Mutating a minibinder against an HTH OST-type domain

The target was an HTH OST-type domain-containing protein, with this sequence: MQLSEGTGHSESPESATEYLRSAVEASSDDNGWASLSNVGGLIVKRYPDFDARTYGYAKLSKLIRSLDAFELCSSHTQGKQAVLYVREKKHYD

The starting minibinder was: MSADSKISEAKLRQLYKLLRIYPDQFADDDDDDDDSSENAEFFYQALKEVIKNYKTKSKEELKEERKEKAKNLKNPELYLDFVDNVLDLLEAA

A model of the two together, with the target as the first chain:
């Protein structure tokens, strides 16, 4: 009998990149920034089987942080709680 | 009571994923879920209220009422965005 606990996840976080890239591109502003909630909301609507936990992460933000393709930034306004934004990394142009 | 008052399991799964995403938007330096439990409860109560009313009120009526309730929140935009996504998922069914 084999127990698969603790070693059973086989999904590579890199396979989430195309889902995330599509959602970021569709929800980003003119500067390429998309709020984490917009990205997550699009994913929930487009890809109902997608879940960060499949890739070993409890939160979508932590999955995104694990991927080199994206950057996370927090915006802090006095009197408001900081909110997370996501952008696809680009080298140019 | 209406025959269409039940929400499908697939739809409910999507709504629960939104509940995991929106508190994550406020993750400062989050390694834990300490602060997000209050944020999660906030969005959970909002979800329950929308689910209770979407059968008897139009999308426009619900959004207008939510704007009034959002005026006193620190991040009203995020609250309204969450409500929009919930309504979108409920209407797609």
């Amino acid at each position: 009998m084999q127990l698969s606990e603790g070693t059973g996840h086989s999904e590579s976080p890199e396979s989430a990149t195309e889902y995330l890239r599509s959602a970021v591109e569709a929800s980003s502003d003119d500067n390429g920034w998309a709020s984490l909630s917009n990205v997550g909301g699009l994913i929930v609507k487009r890809y109902p089987d997608f879940d960060a936990r499949t890739y070993g992460y409890a939160k979508l933000s932590k999955l995104i942080r694990s991927l080199d393709a994206f950057e996370l930034c927090s915006s802090h306004t006095q009197g408001k709680q900081a909110v997370l934004y996501v952008r696809e990394k680009k080298h140019y142009d | 009571m209406s025959a269409d008052s039940k929400i499908s399991e697939a739809k409910l799964r999507q709504l629960y994923k939104l509940l995991r995403i929106y508190p994550d938007q406020f993750a400062d330096d989050d390694d834990d879920d300490d602060d997000s439990s209050e944020n999660a409860e906030f969005f959970y109560q909002a979800l329950k209220e929308v689910i209770k009313n979407y059968k008897t009120k139009s999308k426009e009526e619900l959004k207008e009422e939510r704007k009034e309730k959002a005026k006193n929140l620190k991040n009203p935009e995020l609250y309204l965005d969450f409500v929009d996504n919930v309504l979108d998922l409920l209407e797609a069914a």

The structures and binding effects below, however plausible, were computed rather than measured.

Round 1 paired D24K with F26N in a binder loop. D24 had hydrogen-bonded to the target's L60 and S61 and rested against L36 and K59, while F26 lay on target Q81 and V83. The pair was instructive because it impaired predicted binding. The variant had no reliable placement on the target. A positive charge near K59 and the loss of an aromatic ring were both plausible causes.

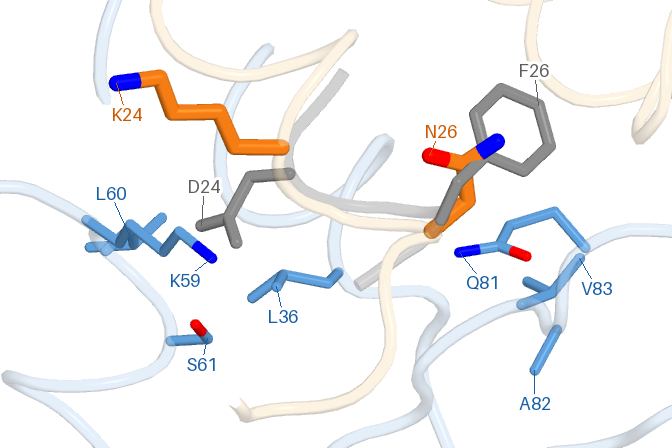
D24K and F26N near target L36, K59, S61 and V83, with old side chains in gray, new ones in orange and target residues in blue. Each close-up shows one of several predicted models, with close polar atoms joined by dashes; only those that persist from model to model count as bonds in the text.

Round 2 made D81E and L89I in the binder's fourth helix. D81 had only grazed target S37 and N38, and L89 leaned on target K45. Built from the starting design, this variant was the stronger predicted binder and became the parent. E81 hydrogen-bonded to S37 and the backbone of N38, while I89 kept the K45 contact. Glutamate's extra reach probably helped, though the mutations were not tested apart.

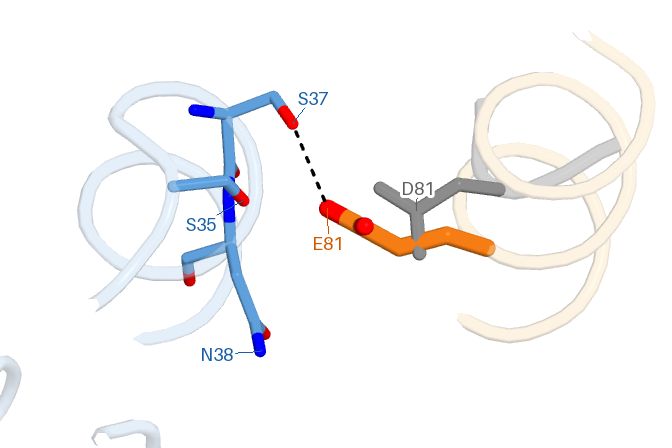
D81E beside target S35, S37 and N38.

Round 3 tried A27F and F42I. The binder's A27 had brushed target L84, and F42, in its second helix, had no lasting target contact. Predicted binding afterward was about the same, so the parent stayed. F27 spread over target S74, A82 and L84 and made a backbone hydrogen bond with A82, while I42 stayed off the target. The added contacts brought no net gain, for reasons that were unclear.

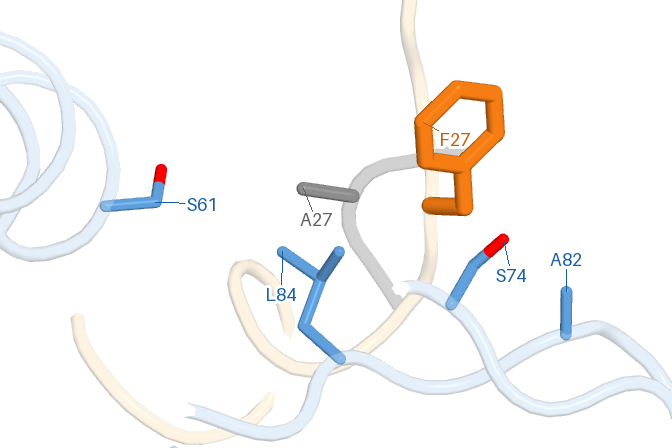
A27F among target S61, S74, A82 and L84.

Round 4 introduced D88Q and I89Y. Both old residues had touched target K45, D88 through a salt bridge. Given these mutations, modelled binding dropped. Y89 still met K45, but Q88 hardly reached it, and the binder's L18 lost target V44. Removing the lysine's charge partner was a likely cost, and the bulky tyrosine may have shifted the fit.

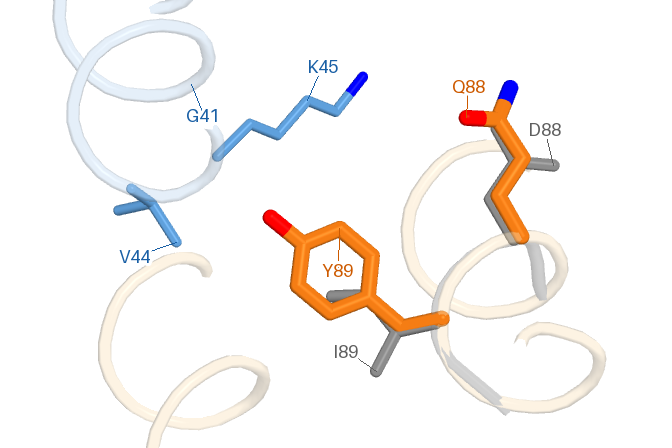
D88Q and I89Y near target G41, V44 and K45, with the old binder laid onto the new pose.

Round 5 combined Q14D and Q25E. Q14, in the binder's first helix, had touched target V44 and P48 and hydrogen-bonded to the V44 backbone. Q25 had bonded to the backbones of target L36, S37 and L84. In this variant, the predicted association was far weaker than in the parent. No dependable pose emerged. Aspartate is shorter than glutamine and lacks its donor group, so losing the V44 bond was one possible cause.

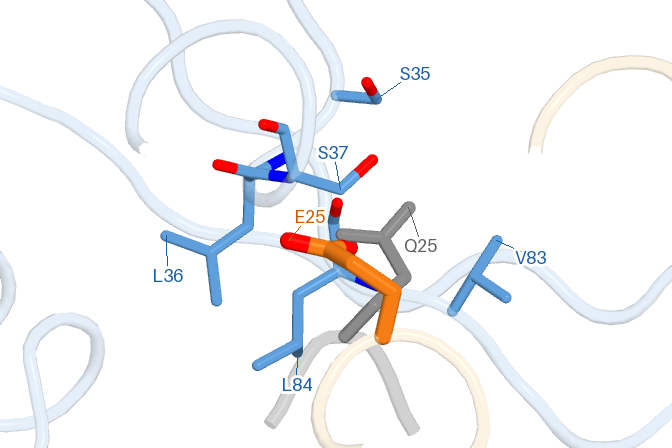
Q25E near target L36, S37, V83 and L84, with the variant laid onto the earlier design's pose.

Round 6 made E81D and N85E. The binder's E81 had hydrogen-bonded to target S37 and N38, and N85 to target K45. Following these changes, the target was expected to be bound worse than by the parent. E85 gained a salt bridge with K45, but D81 had no steady contact, again suggesting that aspartate was too short there.

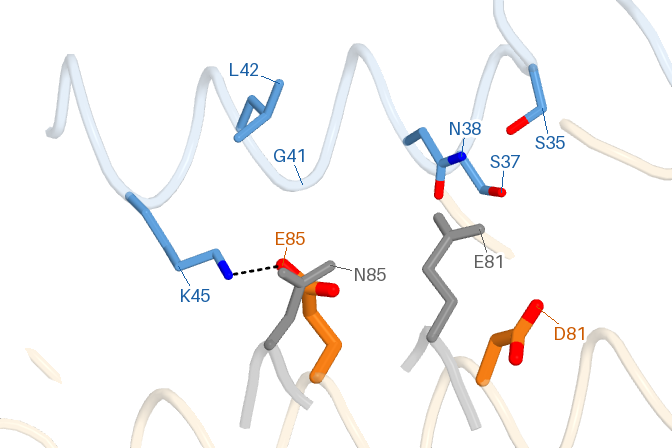
E81D and N85E with target S37, N38 and K45.

Round 7 tested Q14L and E81K, replacing the binder's hydrogen-bonding partners for target V44 and for S37 and N38. These mutations hurt predicted binding. L14 still touched V44 and P48, and K81 touched N38, but the hydrogen bonds were gone. Filling the space was apparently not enough at one or both sites.

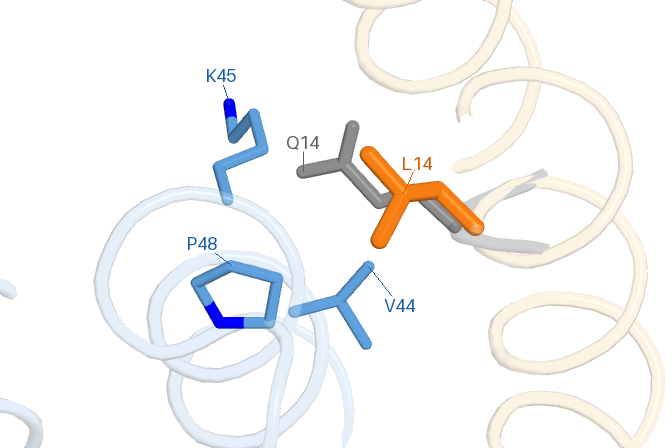
Q14L against target V44, K45 and P48.

Round 8 made L18A and D28A. The binder's L18 had rested on target V44, while D28 had no persistent contact. Set against its parent, the variant was by far the weaker predicted binder. It could not be placed with confidence. Trimming the leucine probably removed useful hydrophobic contact, although a loss of loop charge could also have mattered.

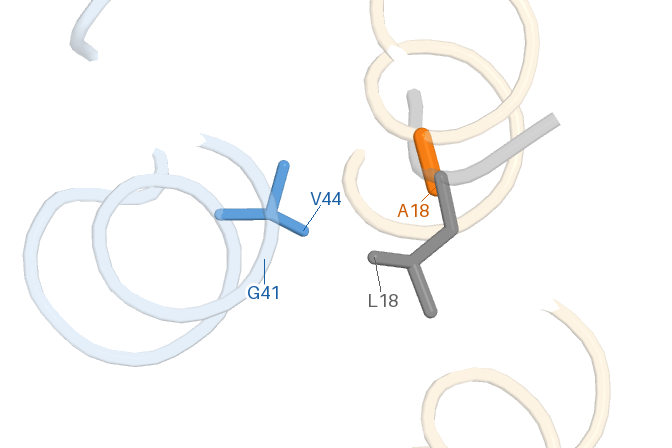
L18A opposite target G41 and V44.

Round 9 brought in A27Y and N39Y, at binder loop positions that had skimmed target L84 and Q81, respectively. Computed binding after these mutations was weaker. Y27 settled against L84, and Y39 still only skimmed Q81. The contacts did not explain the decline.

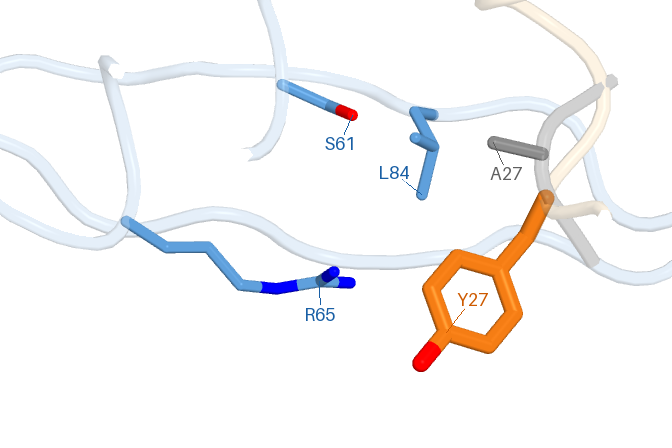
A27Y near target S61, R65 and L84.

Round 10 paired Q25D with N75A. The binder's Q25 had engaged target L36, S37, V83 and L84, while N75 lightly touched target K80. With this pair, predicted binding fell. D25 kept only L36, A75 lost contact, and the binder's D24 gave up its hydrogen bonds to target L60 and S61. The short side chain seemed to loosen the loop without finding a replacement grip.

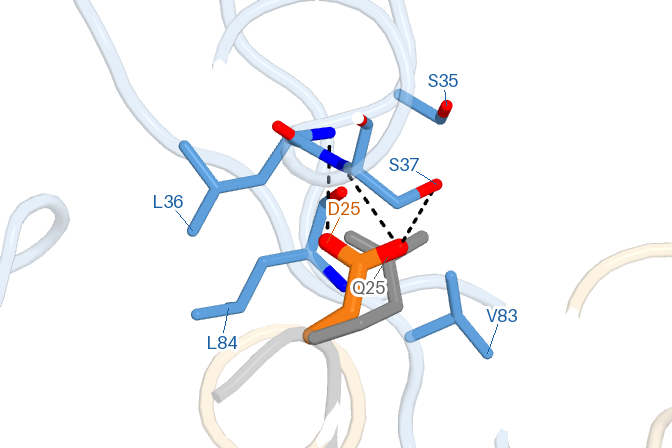
Q25D beside target L36, S37, V83 and L84.

Round 11 brought Q25E and A27F together. In the parent, Q25 still sat by target L36 and S37, and A27 at the edge of target L84. The modelled interaction was stronger than the parent's, and both mutations were kept. The loop had rearranged. E25 moved to target K59 and L60, bonding to the L60 backbone as the binder's D24 let go. F27 covered target Q81 and V83, and the binder's F26 took over the backbone bond with L84. Neither mutation had produced a gain with its earlier partner, so they may have worked jointly.

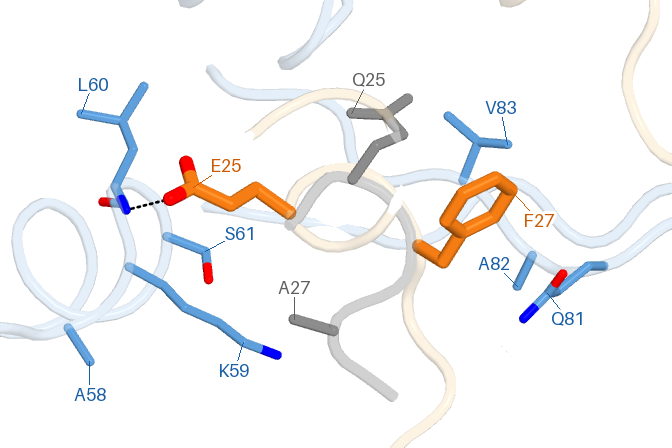
Q25E and A27F with target K59, L60, Q81 and V83, the old binder laid onto the new pose.

Round 12 tried F26L and N75D. The binder's F26 now lay across target L36, S37 and G40, and N75 grazed target K80, Q81 and V83. After these mutations, the target was predicted to be held far less well. L26 missed G40, D75 remained peripheral, and the binder's Y22 lost its hydrogen bond to the S37 backbone. Leucine's shape may have fitted poorly, but the new charge could not be ruled out.

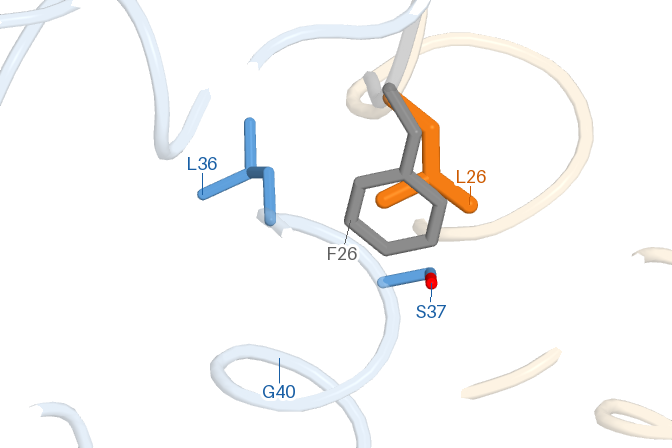
F26L over target L36, S37 and G40.

Round 13 made P23L and E38K, at binder positions with no steady target contact. The pair merited a look because it impaired predicted binding. Neither new residue engaged the target. The binder's E25 gained bonds to target S61, but L18, Y22 and F26 lost interactions with target V44, S37 and L84, respectively. The effect was presumably indirect, through loop shape or charge.

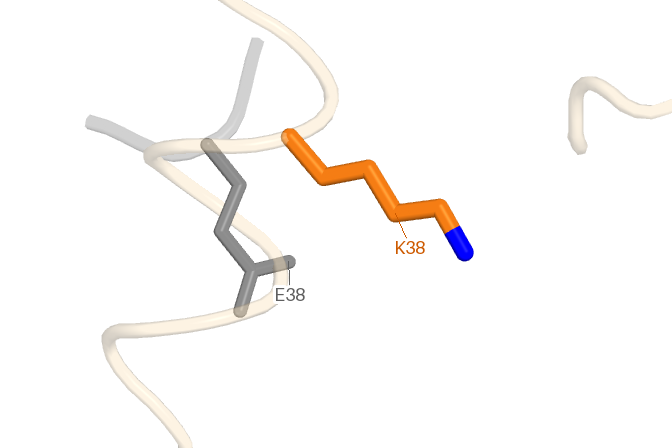
E38K, with no target residue close enough to be drawn.

Round 14 combined R20Y and E81Q. The binder's R20 had formed a salt bridge with target D51, despite lying near target R53, and E81 had gripped target S37 and N38. This variant was a much weaker predicted binder than its parent. Y20 leaned on R53 without the salt bridge, and Q81 kept only the S37 bond. Either lost charge could have been responsible.

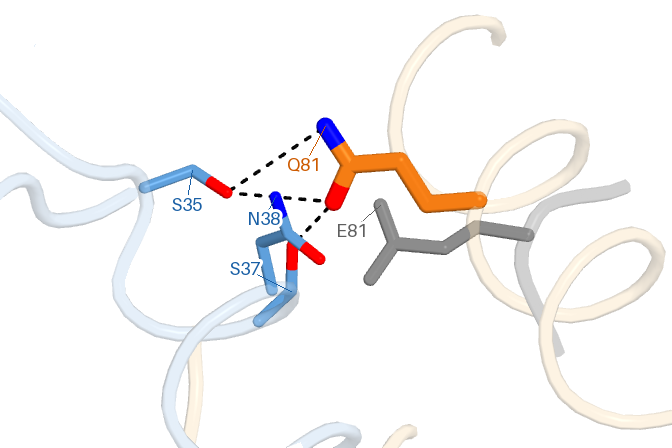
E81Q beside target S35, S37 and N38.

Round 15 introduced Y22W and E25V. The binder's Y22 had bonded to the backbone of target S37, and E25 to that of target L60. Expected binding afterward was far weaker. W22 touched S37 without bonding, V25 moved to target L36 and S37, and the binder's F26 lost its backbone bond with target L84. Removing these polar anchors probably unseated the loop.

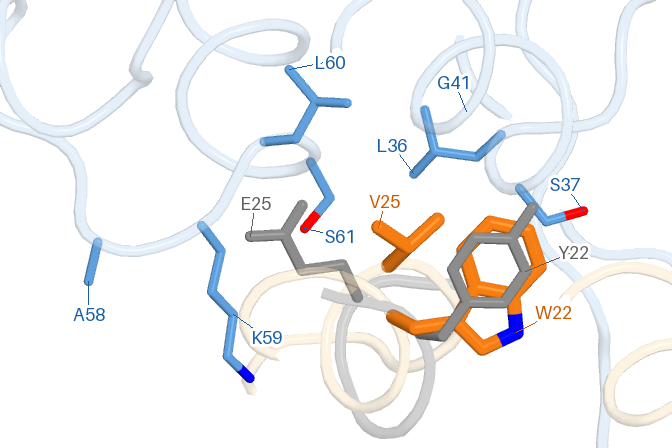
Y22W and E25V near target L36, S37, K59 and L60.

Round 16 made P23L and F26I. P23, ending the binder's first helix, had stayed off the target, while F26 covered target L36, S37 and G40 and paired with the L84 backbone. Given these mutations, predicted binding rose, and the variant became the parent. L23 made no steady contact, and I26 kept only L36 and S37, but the binder's E25 gained backbone-to-backbone bonds with target L60 and S61. Since P23L had been in a weaker variant, and leucine at 26 also missed G40, the gain may have reflected how this particular pair shaped the loop.

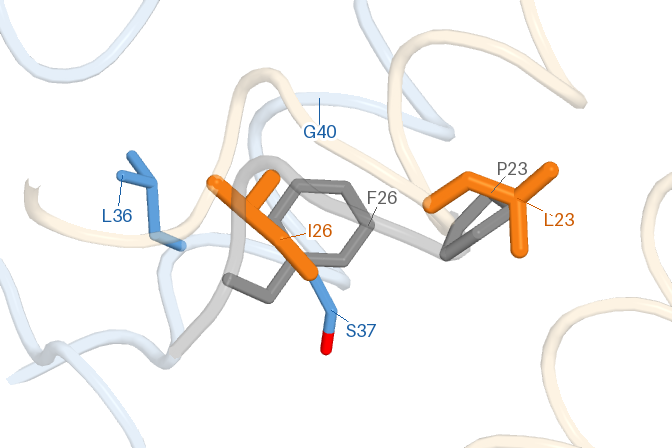
P23L and F26I, with target L36, S37 and G40.

Round 17 tested F42I and N72K, neither at a binder position that steadily touched the target. In this variant, computed binding was far weaker than in the parent. Both new residues stayed off the interface. The binder's D28 replaced D24 in a salt bridge with target K59, and Y22 lost its bond to target S37. The contacts gave no clear cause, though a change in the binder's own fold or charge was possible.

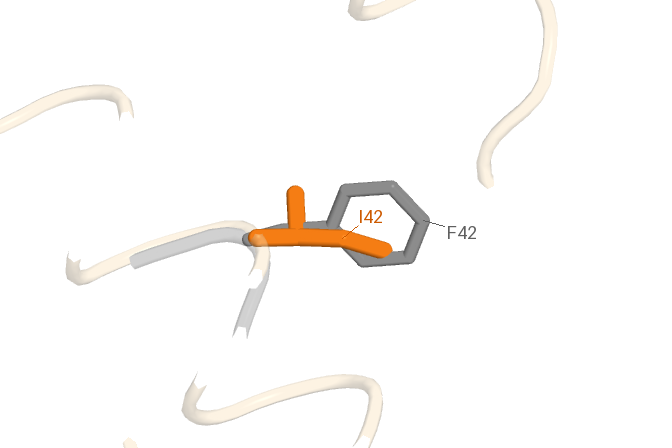
F42I, with no target residue near enough to be shown.

The best design came from round 16 and carried P23L, Q25E, F26I, A27F, D81E and L89I. It had a confidently modelled interface and was predicted to bind far better than the start.

Its sequence was: MSADSKISEAKLRQLYKLLRIYLDEIFDDDDDDDDSSENAEFFYQALKEVIKNYKTKSKEELKEERKEKAKNLKNPELYLEFVDNVLDILEAA

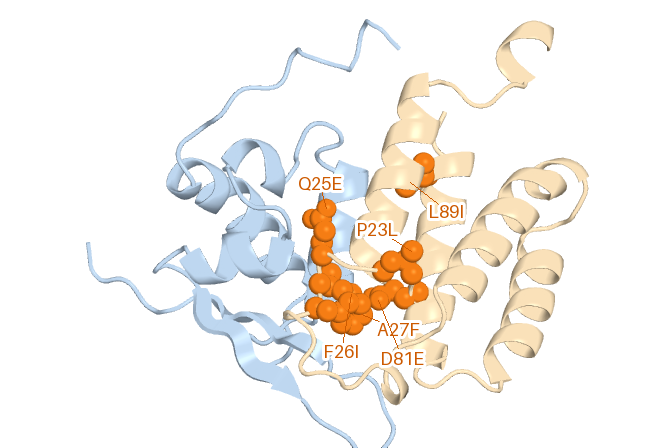
The final complex, with the target in pale blue, the binder in pale orange and side chains that differ from the start as orange spheres.

Along the binder's first helix, the predictions favored Q14 and K17 as donors to the target backbone around V44 and P48, hydrophobic L18 and I21 against target V44, G40 and L60, R20 opposite target D51, and Y22 bonding to target S37. In the loop, they favored E25 along target L60 and S61, isoleucine at 26 on target L36 and S37, and phenylalanine at 27 on target Q81, with aspartates at 24, 28 and 29 meeting the target's K59, K62 and R65. On the fourth helix, they favored glutamate at 81 reaching target S37 and N38, with polar N85, acidic D88 and aliphatic I89 around target K45.

The predictions disfavored variants that shortened, neutralized or reversed E81, removed the hydrogen-bonding groups at 14 or 22, shrank L18, put aspartate or valine at 25, or gave up the charges at 20, 24 or 88. Changes away from the interface were not reliably harmless either. Because every round changed two residues, these preferences were inferences from combinations.